Designing a nanobody against Salmonella typhi YedF

The site on YedF, a putative sulfur carrier protein, mixes greasy side chains with acidic and other polar groups. A binder must cover the former while compensating the latter for any water it displaces.

Target sequence: MKNIVPDYRLDMVGEPCPYPAVATLEAMPQLKKGEILEVVSDCPQSINNIPLDARNHGYTVLDIQQDGPTIRYLIQK

Starting nanobody: QLQLVESGGGLVQAGGSMRLSCAASRNIRALVVGWHRQAPGKQRELVAKIDKGTTTYADSVKGRFTISRDNTKNTVYLQMNSLKVEDTAVYYCAARYRGMRLSYWGQGTQVTVSS

Computed backbone of the complex, before any changes:
């Protein structure tokens, strides 16, 4: 069911918390309404920080997928 | 917002060397960072770009300029050697997140090469 194709990908693998969340919040304003950002992170606290930050800024969290230590987020503007 | 501050510009004699610095307000590991320049009456042109371990240079500066970065200082450098009068320009630092279109720009620093 998850056949969503993101418009942009933000690769934050290897970056410590909170930098994946910071980068997400800096990138999202650059998107047009309806565009989708894929964020990839392996810092554990991002599972709490990225979805919370997205919702607080009015973005939509479309999907969260964990593959081992790596977490993939799809966030729509 | 990500802020970039250039420094190190000034007056230098032809054949000389100069190092420009671009200090970022946060971690730069995930950024593609480049140096651009604009000479009077010319369009702004890419001079050098660094994306993790990959560097790219304009043909006009290959062998003379070196881009590098220090992630612990959130700083990107442009080492300029064998400077020519033609290198005179305002030099701008620009950065963007990998995969994104919009760049953040510094204010520029003047480099003047006298004969």
């Amino acid at each position: 069911m998850k056949n969503i194709v993101p418009d942009y990908r933000l690769d934050m693998v290897g970056e410590p918390c909170p930098y994946p969340a910071v980068a997400t919040l800096e990138a999202m304003p650059q998107l047009k309404k309806g565009e989708i950002l894929e964020v990839v992170s392996d810092c554990p606290q991002s599972i709490n920080n990225i979805p919370l930050d997205a919702r607080n800024h009015g973005y939509t969290v479309l999907d969260i997928q964990q593959d081992g230590p790596t977490i993939r987020y799809l966030i729509q503007k | 917002q990500l802020q970039l501050v250039e420094s190190g510009g000034g007056l230098v004699q032809a054949g000389g060397s100069m190092r420009l610095s671009c200090a970022a307000s946060r971690n730069i590991r995930a950024l593609v960072v480049g140096w651009h320049r604009q000479a009077p009456g010319k369009q702004r042109e890419l001079v050098a770009k660094i994306d993790k371990g990959t560097t790219t240079y304009a043909d006009s500066v290959k062998g003379r300029f070196t881009i590098s970065r220090d992630n612990t200082k959130n700083t990107v450098y442009l080492q300029m050697n064998s400077l020519k009068v033609e290198d005179t320009a305002v030099y701008y630092c620009a950065a963007r997140y990998r995969g994104m279109r919009l760049s953040y720009w510094g204010q520029g620093t003047q480099v003047t090469v006298s004969s």

All structures and binding verdicts here come from computation, not measurement. Numbering runs sequentially along each chain, without an antibody scheme, and residues are the binder's unless assigned to the target. Each candidate modifies the baseline, the best design so far.

1. In CDR3, Y97 lies against target L10, A23 and E26, hydrogen-bonding to the last, while Y104 bonds to target Q30 and the E26 backbone. Would Y97M/Y104L be preferred over the baseline? Prediction: No, neither binds better. The candidate cannot be placed reliably, so this tolerance goes unexplained.

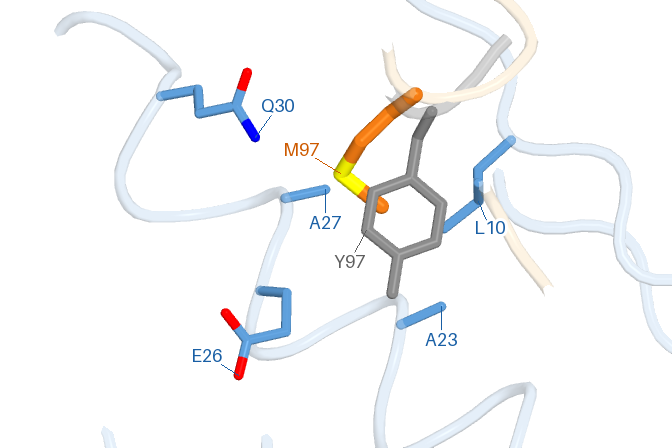
Y97M near target L10, A23 and E26, with the old side chain gray, the new one orange and target residues blue. Dashes in these pictures mark polar contacts in a single prediction; the text follows the consensus of the predictions, so the two can differ.

2. D51E/K52R/G53E alters CDR2 residues that lack steady target contacts. Is binding tighter, looser or the same? Prediction: About the same. R52 and R98 gain salt bridges to target D11, while M100 leaves target Y8. The new charge pairs may barely repay the cost of shedding water.

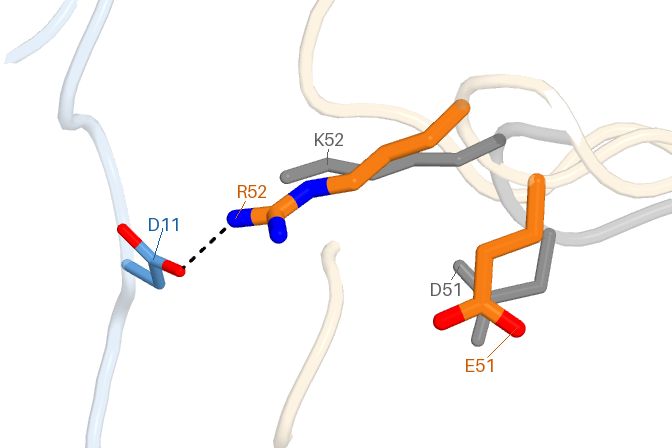
K52R and D51E with target D11.

3. S103 in CDR3 has no lasting target partner. Could S103D give a tighter hold? Prediction: No, the hold stays similar. Where the added carboxylate sits is uncertain.

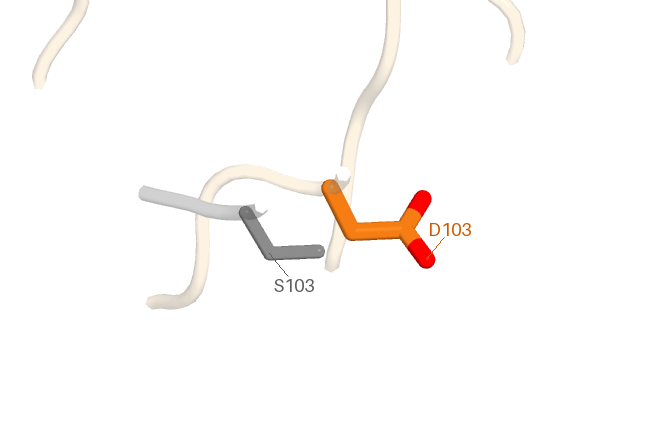
S103D, with no target residue close enough to draw.

4. A30 in CDR1 touches target M12, and M100 in CDR3 meets target Y8, A27 and Q30. Does binding go down with A30W/M100Y? Prediction: Yes, it drops. No dependable arrangement emerges. Crowding is plausible, but either larger side chain could be responsible.

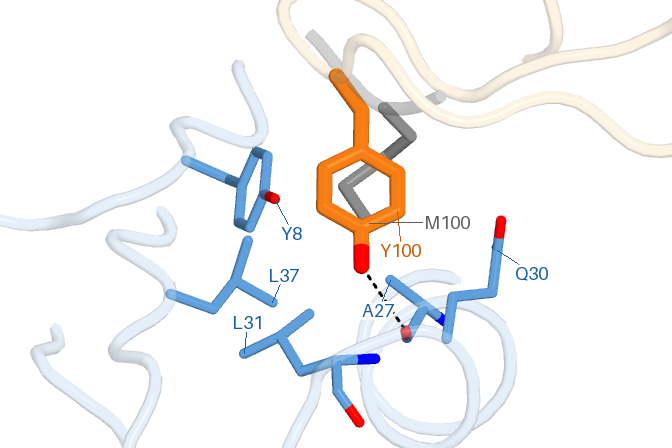
M100Y among target Y8, A27, Q30 and L37.

5. R26 in CDR1 rests against target V22 and forms a salt bridge with target E26. Should you expect R26W to boost binding? Prediction: No, expect little change. Tryptophan cannot keep that bridge, but the modelled complex is too uncertain to show what compensates.

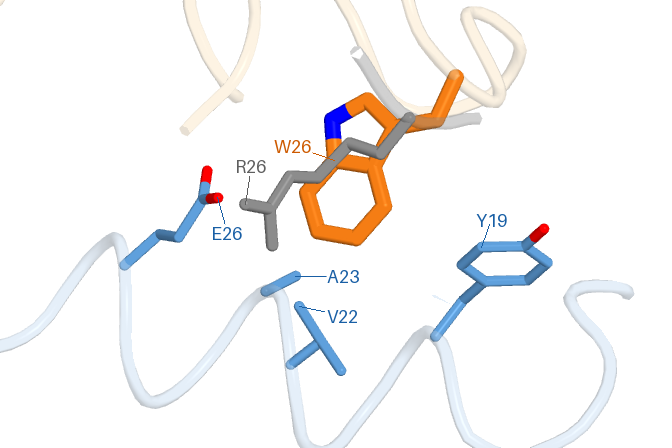
R26W beside target Y19, V22 and E26.

6. R26K/N27Y changes that same arginine and its neighbor, which touches target Y19. Would this candidate be preferred for engaging the target? Prediction: Yes, it binds better and becomes the baseline. K26 keeps the bridge to target E26, while Y27 lies against target E15 and Y19 and hydrogen-bonds to the glutamate. Broader coverage may help, although neither replacement is tested alone.

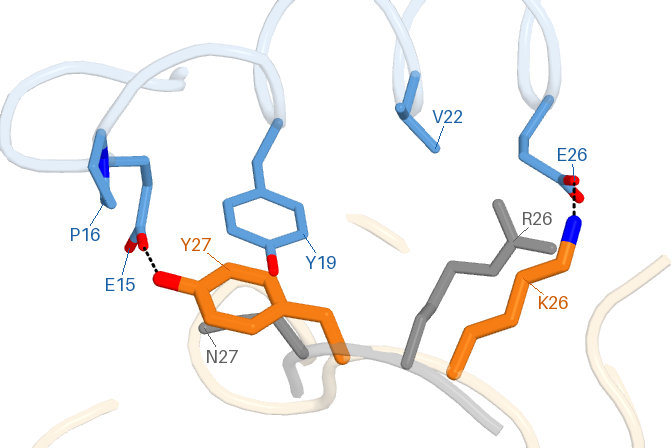
R26K/N27Y with target E15, Y19 and E26.

7. A30 now contacts target M12 and E15, and R101 in CDR3 leans on target Y8. What is your verdict on A30R/R101I: tighter, looser or the same? Prediction: Far looser. The binder finds no convincing placement. A long arginine may fit poorly in alanine's space, though I101 could also hurt.

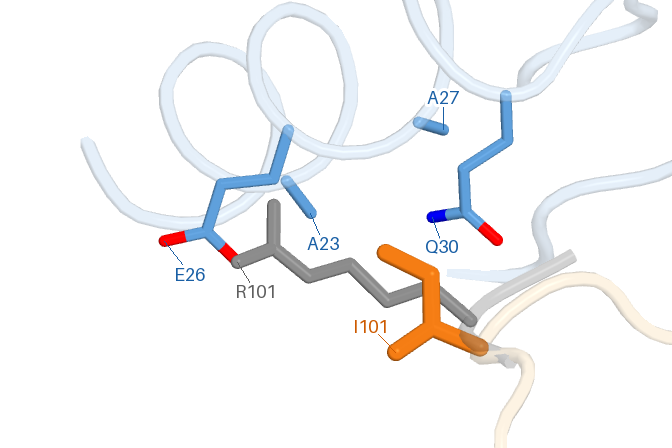
R101I near target E26, A27 and Q30, with the old binder laid onto the new pose.

8. K26 pairs with target E26, while S103 has no steady partner. Could K26R/S103V tighten the hold? Prediction: No, it stays similar. R26 keeps the bridge and V103 makes no lasting contact. Backbone hydrogen bonds appear with target R9 and D11, perhaps offset by reduced packing from Y97, M100 and R101.

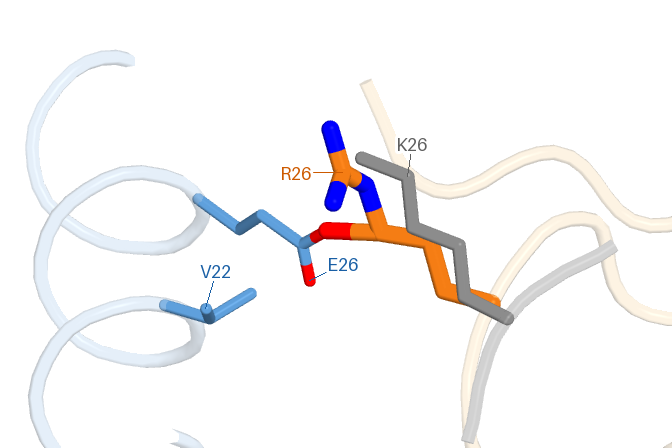
K26R beside target V22 and E26.

9. A30 meets target M12 and E15, and L102 in CDR3 rests on target Q30. If you introduce A30H/L102G, does binding go down? Prediction: Yes, it drops. The new contacts are unresolved. Histidine may crowd the interface, or glycine may make CDR3 too flexible.

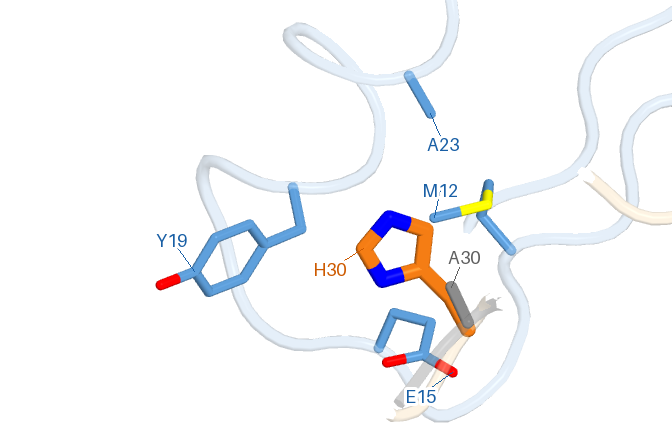
A30H near target M12, E15 and Y19.

10. D51 in CDR2 makes no consistent target contact. Should D51E alone boost binding? Prediction: No, expect a slight decline. E51 also lacks a partner, and hydrogen bonds gained by R98 and Y104 do not explain the decline.

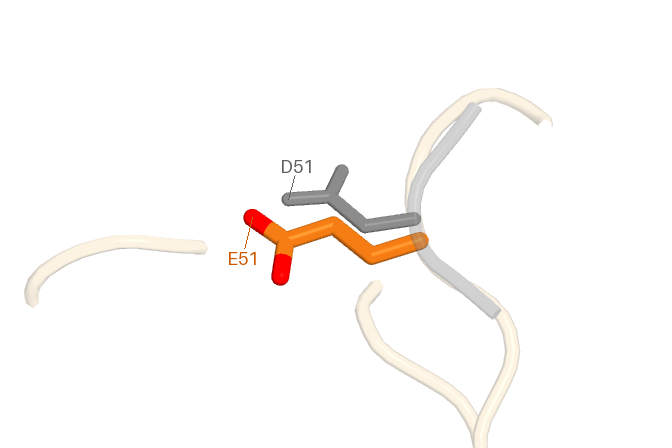
D51E, with no target residue within drawing range.

11. K26 bridges to target E26, while R98 in CDR3 grazes target R9, L10 and D11. Would K26R/R98K be preferred over the baseline? Prediction: Yes, it binds better, and both replacements carry forward. R26 keeps the bridge and adds packing against target V22; K98 only brushes target R9. Since K26R brings no gain in candidate 8, K98 or the combination may matter.

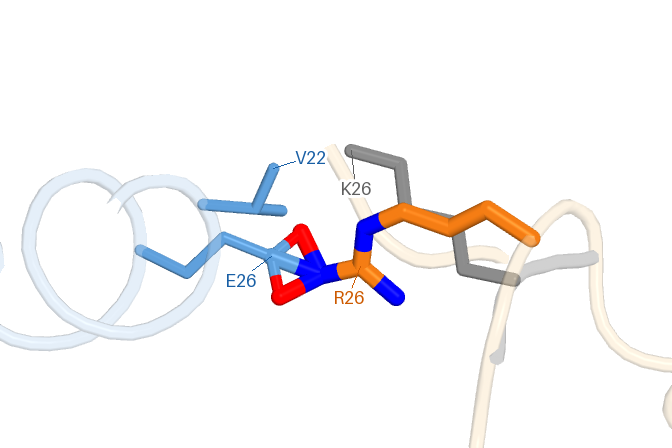
K26R with target V22 and E26.

12. M100 sits against target Y8, A27 and Q30, whereas L31 in CDR1 and S103 lack steady contacts. Is L31F/M100F/S103V tighter, looser or the same? Prediction: Tighter, making it the baseline. F100 keeps methionine's partners and reaches target L37, F31 skims target E26, and V103 stays unengaged. R101 also bonds to the target Q30 backbone. The F100 ring plausibly fills this largely nonpolar patch better, though this candidate cannot separate the replacements.

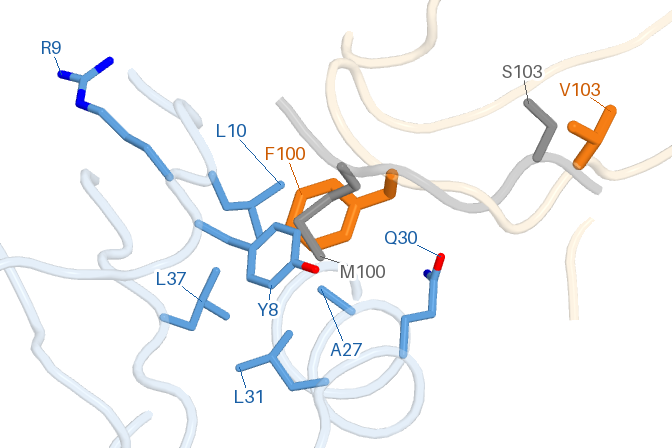
M100F and S103V, with target Y8, A27, Q30 and L37.

13. L102 contacts target Q30 through packing and a backbone hydrogen bond. Could L102P give a tighter hold? Prediction: Yes, a tighter hold, and proline joins the baseline. P102 hardly reaches target Q30, but Y97 gains target M12 as A30 loses it, and Y104 packs and hydrogen-bonds with target E26. Proline restricts the backbone and may settle CDR3 into a favorable shape.

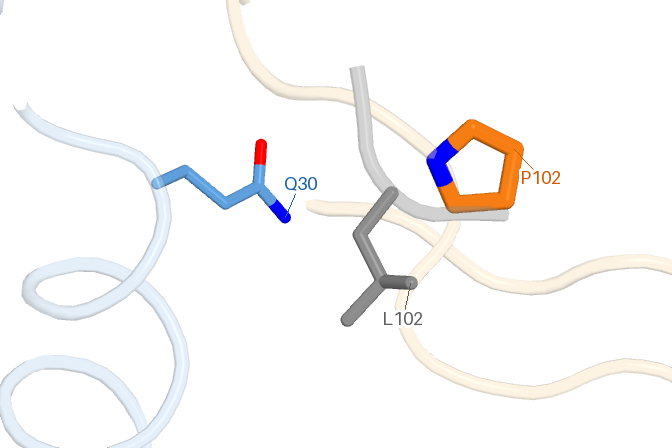
L102P beside target Q30.

14. A30 now touches target E15, while F100 spans target Y8, L10, A27, Q30 and L37. Does A30H/F100M lower binding? Prediction: Yes, it probably drops. H30 contacts target M12, E15 and Y19, but M100 misses both target leucines and Y27 leaves target P16. Lost nonpolar packing may outweigh anything histidine adds.

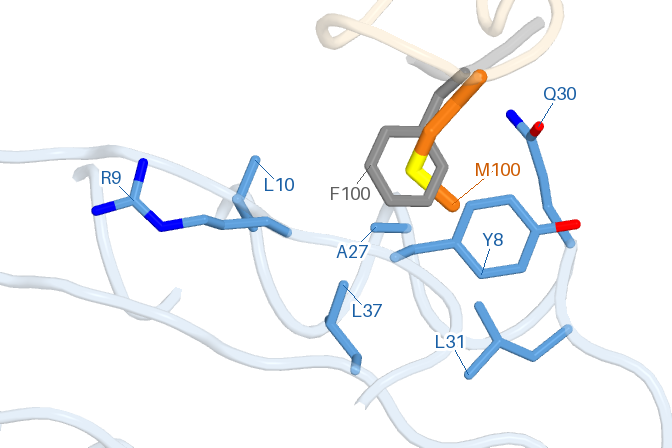
F100M among target Y8, L10, A27 and L37.

15. K52 in CDR2 now forms a salt bridge with target E15. Should you expect a boost from K52R? Prediction: No, a decline is probable. R52 retains the bridge, but R26 loses its own to target E26 and Y97 leaves target M12. Accommodating the broader charged group may shift the binder.

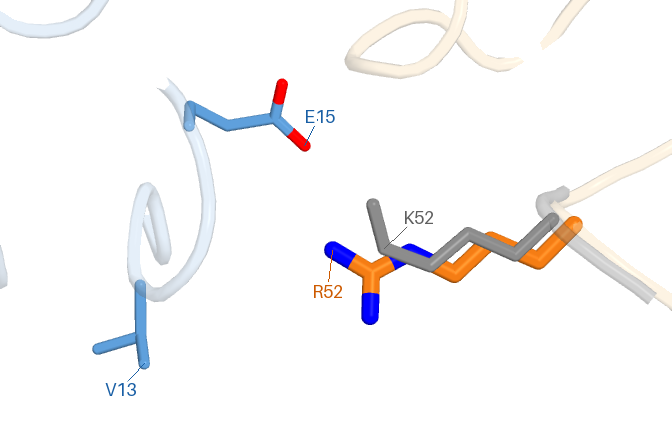
K52R near target V13 and E15.

16. Y27 covers target E15, P16 and Y19; A30 touches target E15; and Y97 contacts target L10, M12, A23 and E26. Would Y27N/A30K/Y97F be preferred? Prediction: No, the baseline binds far better. K30 gains a salt bridge to target D11 and bonds to the target backbone, but N27 scarcely reaches target E15, and F97 retains only target L10 and A23. Losing the tyrosines' hydrogen bonds to the target glutamates may hurt, as may lysine's bulk.

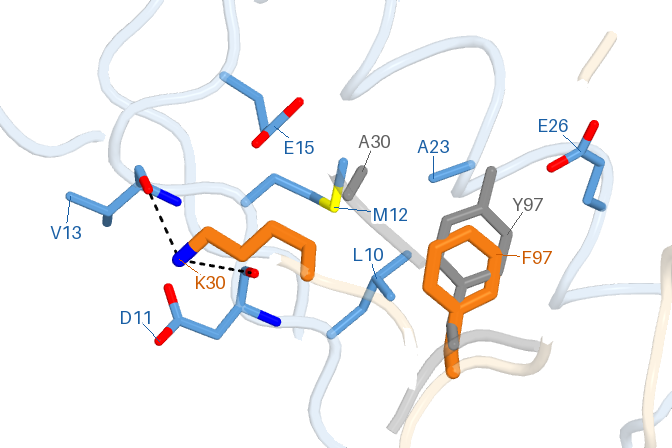
Y97F and A30K with target L10, D11, E15, A23 and E26.

17. F100 covers the target patch of Y8, L10, A27, Q30 and L37. Is F100M alone tighter, looser or the same? Prediction: Probably looser. Methionine again misses both target leucines, and R26 and K52 lose their salt bridges. This isolated reversal suggests that the broad ring helps seat the binder.

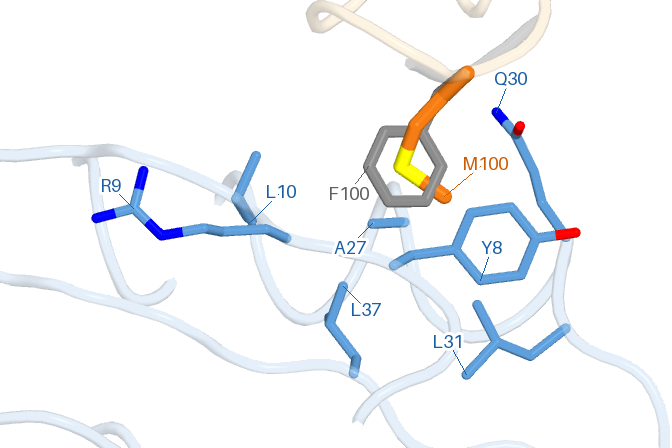
F100M with target Y8, L10, Q30 and L37.

18. Y27 hydrogen-bonds to target E15 and lies against target P16 and Y19, while R101 engages target Q30. Could Y27V/R101Y tighten the hold? Prediction: No, it stays similar, and the baseline stands. V27 has no steady contact, whereas Y101 preserves a backbone bond to target Q30. New packing elsewhere, including F100 against target L31, may offset the missing ring and the salt bridges lost by R26 and K52.

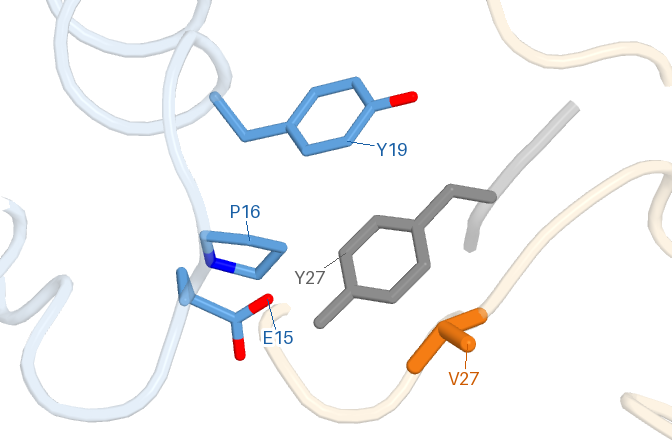
Y27V near target E15, P16 and Y19.

The best design is candidate 13, carrying N27Y/L31F/R98K/M100F/L102P/S103V, with position 26 restored to arginine. It is predicted to bind far better than the start, and its interface is modelled with confidence.

Final sequence: QLQLVESGGGLVQAGGSMRLSCAASRYIRAFVVGWHRQAPGKQRELVAKIDKGTTTYADSVKGRFTISRDNTKNTVYLQMNSLKVEDTAVYYCAARYKGFRPVYWGQGTQVTVSS

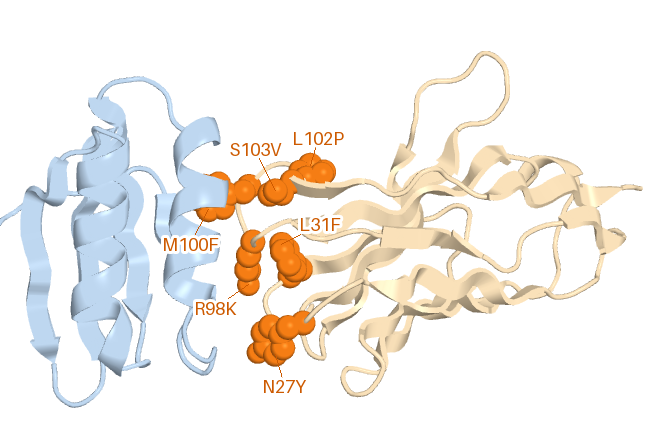
The final complex, with the target pale blue, the binder pale orange and side chains that differ from the start as orange spheres.

What does this target want? The predictions favor an aromatic CDR3: phenylalanine at 100 against target Y8, L10, A27 and L37, with proline at 102 probably shaping the loop. Y97 and Y104 supply packing and hydrogen bonds to target E26, although the starting design tolerates replacing both. Around this core, positively charged R26 and K52 pair with target E26 and E15, respectively. Y27 covers target E15, P16 and Y19 but appears replaceable, at least alongside R101Y.

The predictions also favor keeping alanine at 30: every candidate with a larger residue there fares worse or probably worse, though always with other replacements present. They lean against methionine at 100, and against D51E or K52R alone. Extra salt bridges to target D11 come with no predicted gain, so judge each new contact alongside what the rest of the interface loses.